# Tuning a minibinder against a peptidylprolyl isomerase

The target is a peptidylprolyl isomerase from Amniota.

Target sequence: MQAVIQYGKIVSWLEMEYGLSEKESKASESFLLAAFLNLAMCYLKLREYTKAVECCDKALGLDSANEKGLYRRGEAHLLMNEFESAKGDFEKVLEVNPQNKAARLQISMCQKKAREHNERDRRVYANMFQKFAEQDAKEEASKAMGKKTLEGVTNEKGTKNQAMEEEKPEGHV

Starting binder: SKERLIEAGELLIETNEVLKEIVEEDLEDDDLSDDEVEYIQWQIDHLDEQNEQIRKIIEELESQ

Computed backbone of the complex, before any changes:
């Protein structure tokens, strides 16, 4: 994305500056903060969630209470199914701005998705025990354990669908 | 240097305007919910706010 390349150039220029006065250093930090926040937005649009978190971390290093930095990091974590980290970031958004309705909705979404994820894990676990009980009775599964076990562990459809839903926040959905 | 810092700020303003246009294109989608429109508008407003702040900083640097 063209904007990512340009923000990267700006960050490189600013990080290479030295010998700045106090006023120039504050200006540089303000520019860096803006660049990192906007890089995080760009990476979220590109579905590069790990890179979005890295940019948010850098922005929050410059302004630890930045509402948008916290919110965007929470979004990235939620899209990666890291529900406790996402909830923690949205809770910090509410500490900075108690009037942020979107953050409240995202906390509810984190809790909902965490429950859905745990229920899915319980089904996989229950099915795995049922398969092992049947395998013990027949001994057939031990001959194919490696391949069938890998197929039983992978639940790729569900995780891919969850990641796509978070790119455009649907606040009350 | 002050001159390079001003150049970085000017490039940041230009890049924010490009990003703003990209984000504004998201509003052309007819299937957006009210919450989605509000979120996109929040991002657009933030980019405008950033550019206003950056312009003020550049003016302060130029006055030195």
């Amino acid at each position: 994305m063209q904007a990512v390349i340009q923000y990267g150039k700006i960050v490189s220029w600013l990080e290479m500056e030295y010998g700045l006065s106090e006023k120039e250093s504050k200006a540089s930090e303000s520019f860096l903060l803006a660049a990192f926040l906007n890089l995080a937005m760009c990476y979220l649009k590109l579905r590069e969630y790990t890179k979005a978190v890295e940019c948010c971390d850098k922005a929050l290093g410059l302004d630890s209470a930045n509402e948008k930095g916290l919110y965007r990091r929470g979004e990235a974590h939620l899209l990666m199914n890291e529900f406790e980290s996402a909830k923690g970031d949205f809770e910090k958004v509410l500490e900075v701005n108690p009037q942020n309705k979107a953050a409240r909705l995202q906390i509810s979404m984190c809790q909902k998705k965490a429950r859905e994820h745990n229920e899915r894990d319980r089904r996989v676990y229950a099915n795995m025990f049922q398969k092992f009980a049947e395998q013990d009775a027949k001994e057939e599964a031990s001959k194919a354990m490696g391949k069938k076990t890998l197929e039983g562990v992978t639940n790729e459809k569900g995780t891919k669908n969850q990641a796509m839903e978070e790119e455009k926040p649907e606040g009350h959905v | 240097s002050k001159e390079r810092l001003i150049e970085a700020g000017e490039l940041l303003i230009e890049t924010n305007e490009v990003l703003k246009e990209i984000v504004e294109e998201d509003l052309e989608d007819d299937d957006l919910s009210d919450d989605e429109v509000e979120y996109i508008q929040w991002q657009i407003d933030h980019l405008d706010e950033q550019n206003e702040q950056i312009r003020k900083i550049i003016e302060e640097l130029e006055s030195q």

All structures and shifts in binding described here are computed predictions, not measurements.

## Along the second helix

The first mutant is Tyr39→Val, in the binder's second helix. The tyrosine lies against target Tyr71 and Glu75 and hydrogen bonds to the latter. The change is predicted to improve binding, so this mutant becomes the current lead. Val39 only grazes target Tyr71 and Ala102, while binder Asp35 gains contact with target Leu105. A smaller side chain may let this end of the helix settle better, outweighing the lost hydrogen bond.

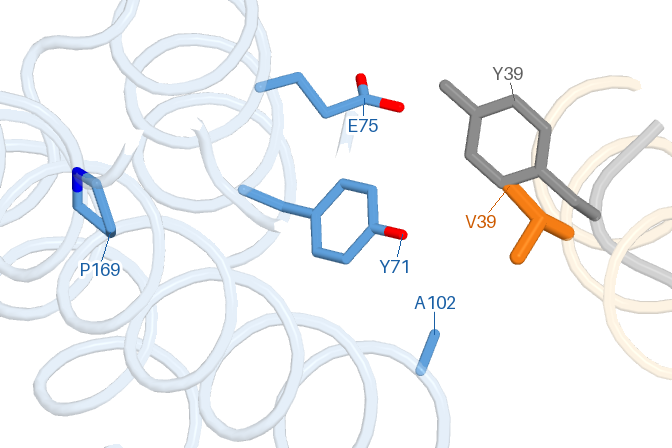
Tyr39→Val, with the old side chain in gray, the new one in orange, and target residues including Tyr71, Glu75 and Ala102 in blue. Throughout, dashed lines are the polar contacts of just the one model drawn; a bond that most other predictions lack is treated as absent in the text.

Leu61→Phe enlarges a residue at the other end of that helix, where leucine brushes target Glu24 and Ala27. The ranking hardly moves, and Leu61 stays. The ring rests against target Lys23, Glu24 and Ala27, but covering this largely charged patch apparently earns little.

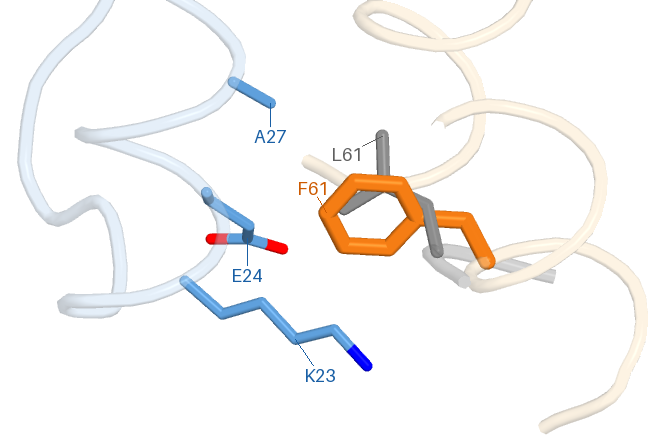
Leu61→Phe beside target Lys23, Glu24 and Ala27.

## The central contacts and their surroundings

Next comes Thr15→Asp + Asn16→Trp + Gln64→Glu. In the first helix, Thr15 sits against target Ala3, Gln6 and Tyr7, and Asn16 hydrogen bonds to target Tyr7 and Asn38. The terminal Gln64 touches target Lys23. This mutant ranks far lower than the current lead. Glu64 forms a salt bridge with target Lys23, but Trp16 loses the hydrogen bonds, Asp15 leaves target Ala3, and binder Ser1, Ala8 and Leu19 also lose contacts. Bulk and charge in the middle of the helix probably disturb its seating, though the changes are not tested separately.

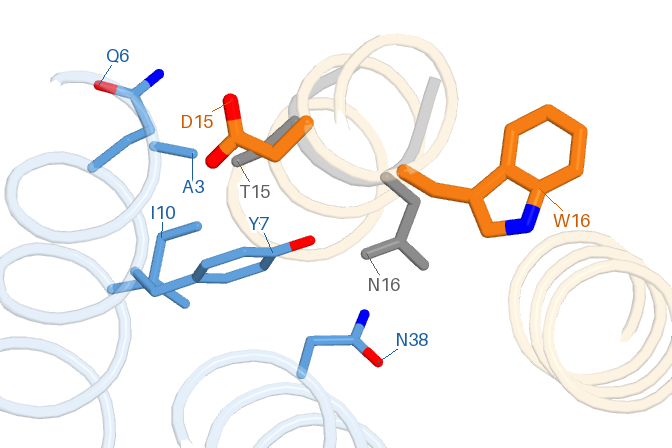
Thr15→Asp + Asn16→Trp with target Ala3, Gln6, Tyr7, Ile10 and Asn38.

Glu59→Ala removes a second-helix charge that has no lasting contact with the target. Predicted binding is essentially unchanged, and the change is not kept. Alanine finds no partner either, as expected for a position outside the interface.

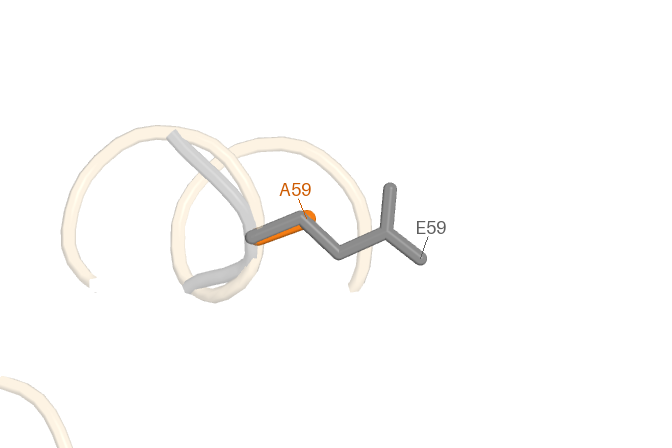
Glu59→Ala, with no target residue near enough to show.

In Arg4→Tyr + Gly9→Thr + Ile54→Ala, the original arginine forms a salt bridge with target Glu17. Gly9 just reaches target Phe31, which Ile54 contacts from the second helix. The combination is predicted to impair binding. Tyr4 touches target Glu17 without pairing charges, and both Thr9 and Ala54 meet target Phe31. The lost salt bridge, crowding at position 9 or a thinner hydrophobic surface at position 54 could each be responsible. A new salt bridge from binder Glu60 to target Lys23 does not make up the difference.

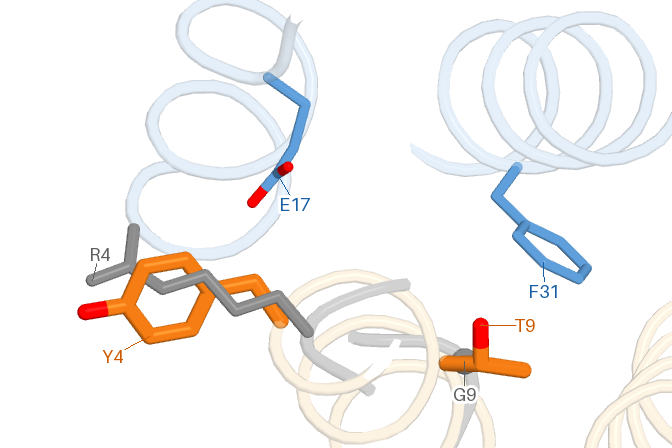
Arg4→Tyr + Gly9→Thr near target Glu17 and Phe31.

Gly9→Ala + Gln43→Leu + Leu61→Met alters the glycine beside target Phe31, a glutamine resting on target Met41, and the leucine near target Glu24 and Ala27. It ranks worse than the current lead. Ala9 meets target Phe31 more fully, Leu43 stays on target Met41, and Met61 only skims target Ala27. These contacts offer no clear explanation. Possibly there is little room at position 9, or leucine is poorly suited to the charged surroundings of target Arg72.

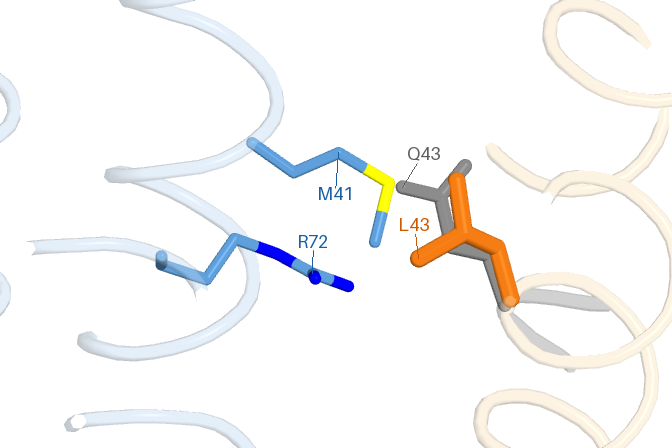
Gln43→Leu with target Met41 and Arg72.

Asn16→Asp on its own alters the binder's hydrogen-bond partner for target Tyr7 and Asn38. Predicted binding is severely impaired. Aspartate has nearly the same shape and still hydrogen bonds to both residues in the model, so the contacts alone do not explain the drop. The likely cost is burying a negative charge without a positive partner. Aspartate also lacks the amide group that lets asparagine donate hydrogen bonds as well as accept them.

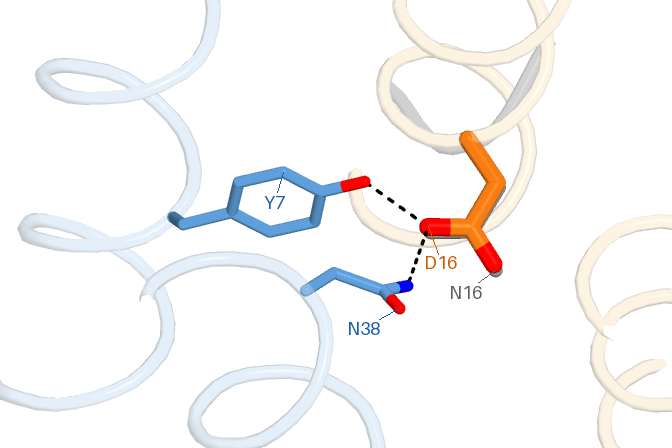
Asn16→Asp beside target Tyr7 and Asn38.

Ile54→Thr puts a smaller, more polar residue where isoleucine leans on target Phe31. The mutant ranks about level with the current lead, which keeps Ile54. Thr54 still touches the ring, while binder Leu12 trades target Ala35 for Ala34. Threonine's branched shape may preserve enough of the fit.

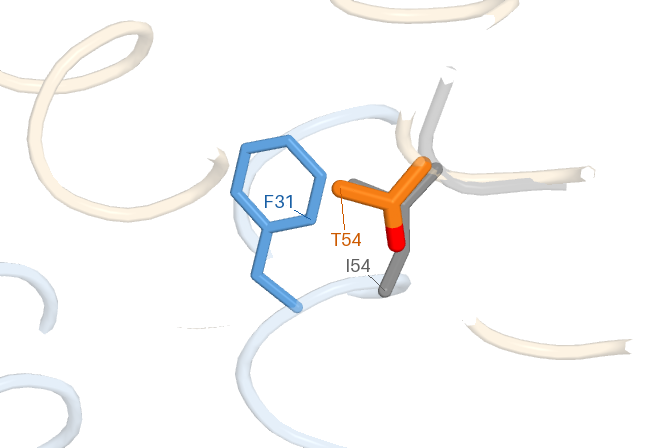
Ile54→Thr next to target Phe31.

The next mutant is Leu5→Met + Gly9→Glu + Gln50→His. Leu5 contacts target Glu24 and Ser28, Gly9 borders target Phe31, and Gln50 lies on target Ala34 while hydrogen bonding to target Asn38. The result ranks much worse. Met5 extends to target Ala27 and Phe31, and Glu9 meets the same ring. His50 loses the hydrogen bond, and binder Ser1, Ala8 and Leu12 give up contacts. A carboxylate against an aromatic face and the missing hydrogen bond are both plausible causes.

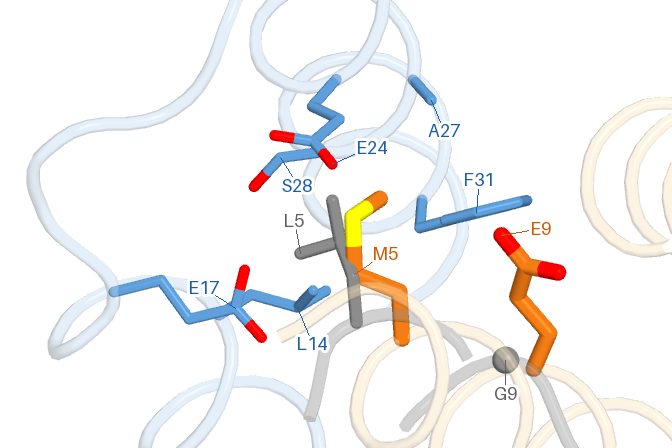
Leu5→Met + Gly9→Glu with target residues including Glu24, Ala27, Ser28 and Phe31.

Leu11→Ala + Asn16→Asp + Gln64→Leu changes the binder's partners for target Ile10, for target Tyr7 and Asn38, and for target Lys23, respectively. Together they are predicted to impair binding. All three new residues retain those partners. Asp16 is the main suspect given its effect alone, although the drop is milder here for reasons the contacts do not reveal.

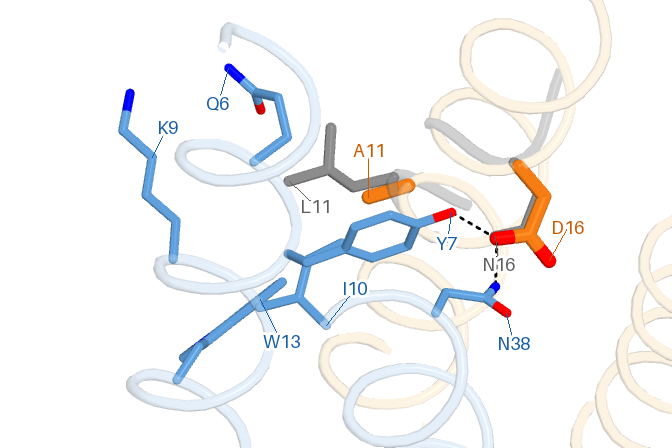
Leu11→Ala + Asn16→Asp with target residues including Tyr7, Ile10, Trp13 and Asn38.

With Glu7→Ile + Gln50→Thr + Gln53→Trp, the residues replaced are a glutamate glancing off target Trp13, the glutamine engaging target Ala34 and Asn38, and a glutamine with no regular partner. This mutant ranks far lower. Ile7 remains marginal and Trp53 finds target Ser30, but Thr50 hardly reaches target Ala34 and no longer bonds to target Asn38. Both mutants that replace Gln50 lose this bond and fall steeply, suggesting that its long amide side chain matters, although neither isolates it.

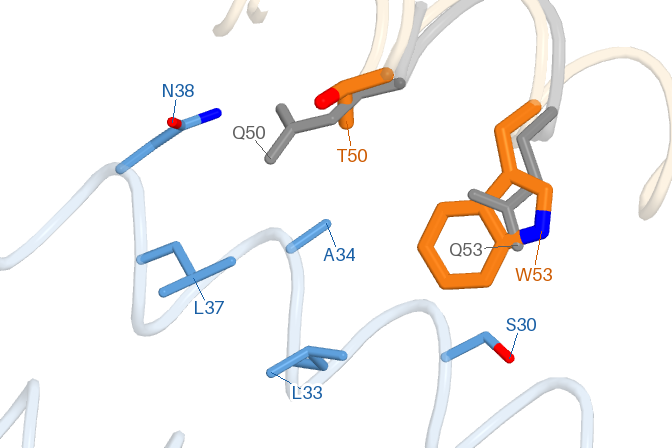
Gln50→Thr + Gln53→Trp with target Ser30, Leu33, Ala34, Leu37 and Asn38.

## The helix ends and the rim

Glu60→Asp shortens an acidic residue in faint contact with target Lys23. There is no appreciable shift in rank, and the current lead stands. Asp60 makes a backbone hydrogen bond with that lysine, probably worth little at an edge where water competes.

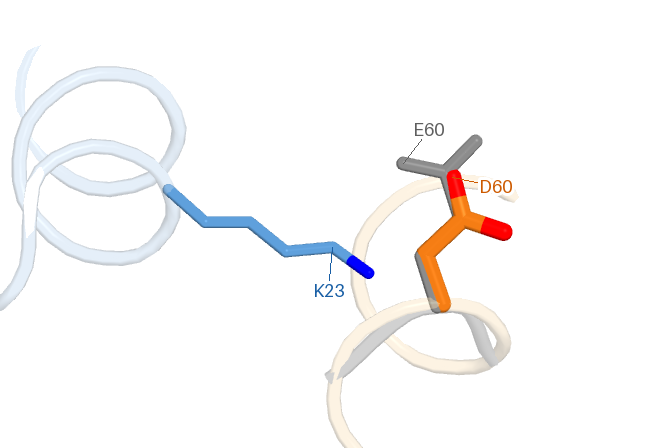
Glu60→Asp near target Lys23.

Leu5→Pro replaces the leucine lying against target Glu24 and Ser28. Predicted binding stays about the same, and proline is not adopted. Pro5 contacts target Glu17 instead, while binder Leu61 settles onto target Glu24. Proline is often tolerated in a helix's first turn, which may explain the mild response.

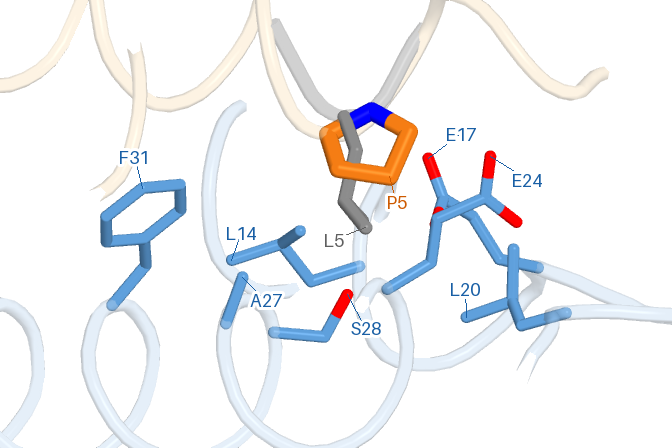
Leu5→Pro with target residues including Glu17, Glu24 and Ser28.

Leu5→Val + Asp26→Glu + Gln43→Asp changes that same leucine, the aspartate paired with target Lys45, and the glutamine on target Met41. The mutant ranks higher, and all three changes join Val39 in the current lead. Val5 moves onto the hydrophobic target residues Leu20 and Phe31, while binder Lys2 and Leu61 take up target Glu24. Glu26 keeps the salt bridge. Asp43 still touches target Met41 and adds salt bridges to target Lys68 and Arg72. Unlike Asp16, this aspartate has positive partners, which makes it an appealing explanation, but the other changes may share the credit.

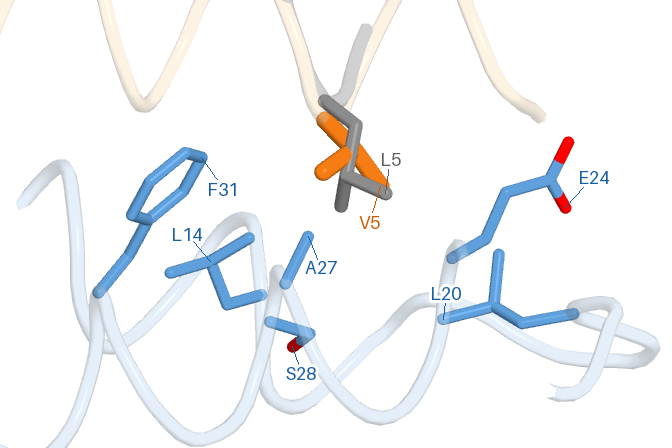
Leu5→Val with target residues including Leu20, Glu24, Ser28 and Phe31.

Glu21→Gly strips the side chain from a first-helix position that makes no sustained target contact. The mutant ranks much like the current lead and is set aside. Gly21 is equally uninvolved, and any cost to helix stability does not show in the ranking.

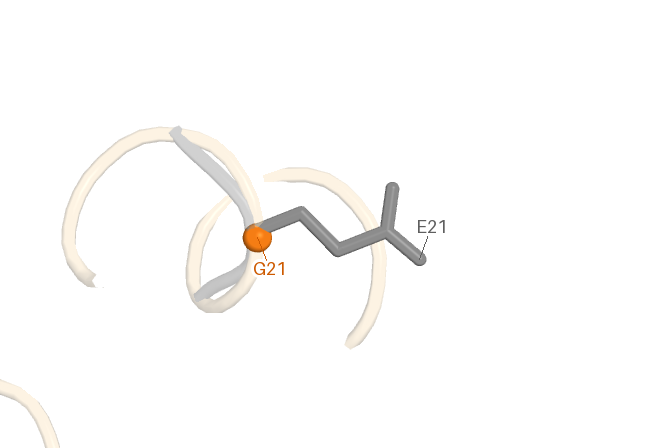
Glu21→Gly, with no target residue close enough to appear.

Ser1→Ala + Ile54→Val + Gln64→Trp involves both termini. Ser1 has a backbone hydrogen bond with target Glu17, Ile54 rests on target Phe31, and Gln64 now only brushes target Lys23. This set is predicted to impair binding. Ala1 loses the hydrogen bond, Val54 keeps its contact, and Trp64 has no stable partner. Since threonine is tolerated at position 54 in the earlier lead, the terminal changes seem the likelier cause, though that is uncertain.

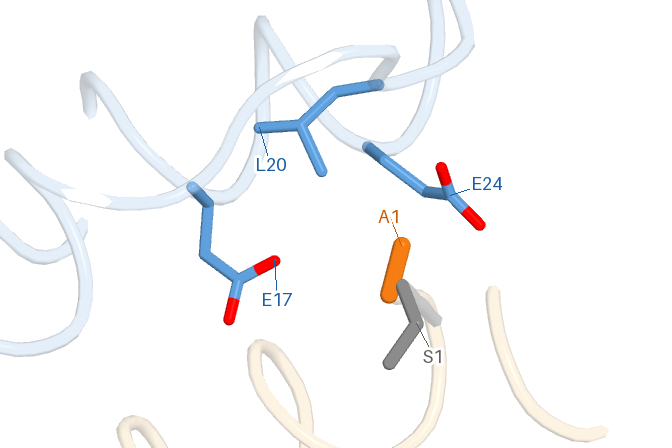
Ser1→Ala near target Glu17, Leu20 and Glu24.

In Glu26→Asp + Glu38→Ser + Trp42→Asp, Glu26 starts out paired with target Lys45, Glu38 grazes target Lys101, and Trp42 spreads across target Glu67, Lys68 and Tyr71. The ranking is roughly unchanged, so the current lead is retained. Asp26 preserves the salt bridge, Ser38 is out of contact, and Asp42 only just reaches target Lys68. Either the tryptophan contributes less than its size suggests, or a negative charge near that lysine offsets its loss.

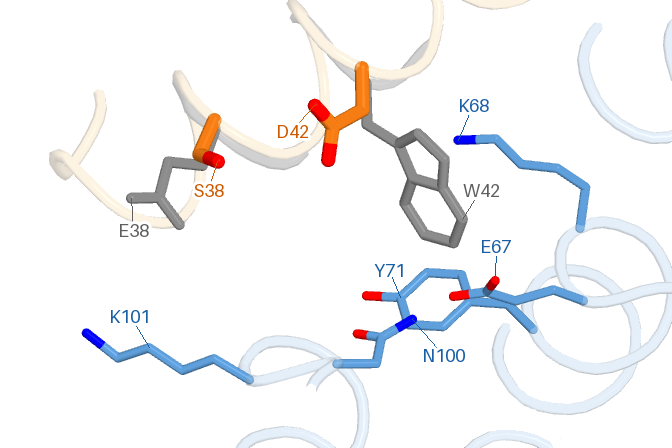
Glu38→Ser + Trp42→Asp with target Glu67, Lys68, Tyr71, Asn100 and Lys101.

Leu11→Ser + His46→Gln + Leu61→Ser replaces a leucine on target Ile10 and Trp13, a histidine on target Lys68, and a leucine on target Lys23 and Glu24. It ranks lower than the current lead. Gln46 keeps its partner, but Ser11 loses target Trp13, Ser61 leaves the interface, and binder Val5 slips off target Leu20. Reduced nonpolar contact is the likely cause, without singling out either leucine.

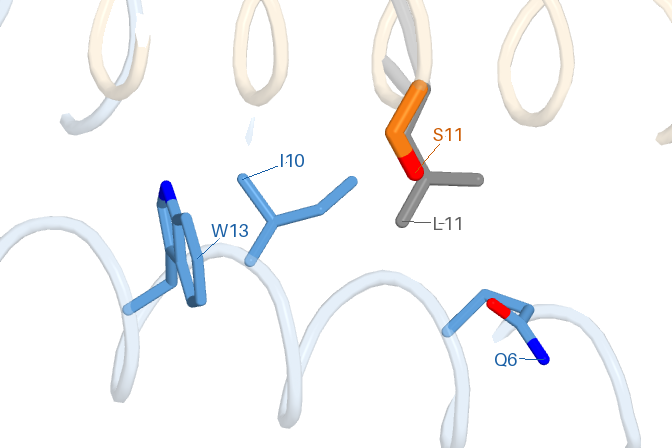
Leu11→Ser beside target Gln6, Ile10 and Trp13.

## The interface as a whole

The best design overall is Leu5→Val + Asp26→Glu + Tyr39→Val + Gln43→Asp. It ranks better than the starting binder, and its interface is predicted with confidence.

Final binder: SKERVIEAGELLIETNEVLKEIVEEELEDDDLSDDEVEVIQWDIDHLDEQNEQIRKIIEELESQ

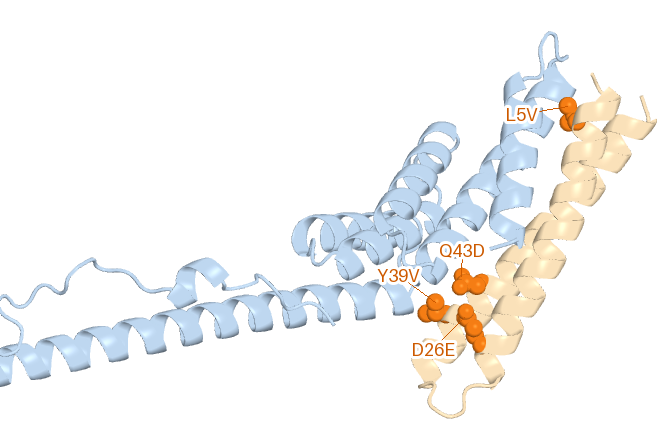
The final complex, with the target in pale blue, the binder in pale orange, and side chains that differ from the start as orange spheres.

The predictions favor neutral amides at the center: binder Asn16 for target Tyr7 and Asn38, and binder Gln50 for target Asn38. The evidence for Asn16 is direct, while that for Gln50 comes from combined changes.

Around them, the modelled interface is largely nonpolar. Binder Leu11 covers target Ile10 and Trp13, Leu19 lies against target Tyr7 and Met41, and Val5, Leu12, Ile54 and Ile57 surround target Phe31. Binder positions 12, 19 and 57 are never varied, so their importance is inferred from structure alone.

Toward the rim, the predictions prefer compact valine to tyrosine at binder position 39. They also appear to favor acids facing positive target residues: aspartate at 43 for target Lys68 and Arg72, and either acid at 26 for target Lys45.

The clearest thing to avoid, by these predictions, is a negative charge at binder position 16. With less certainty, they also disfavor bulk there, replacing Gly9 or Gln50, and shrinking Leu11. Extra contact at positions 60 and 61 brings no clear predicted gain.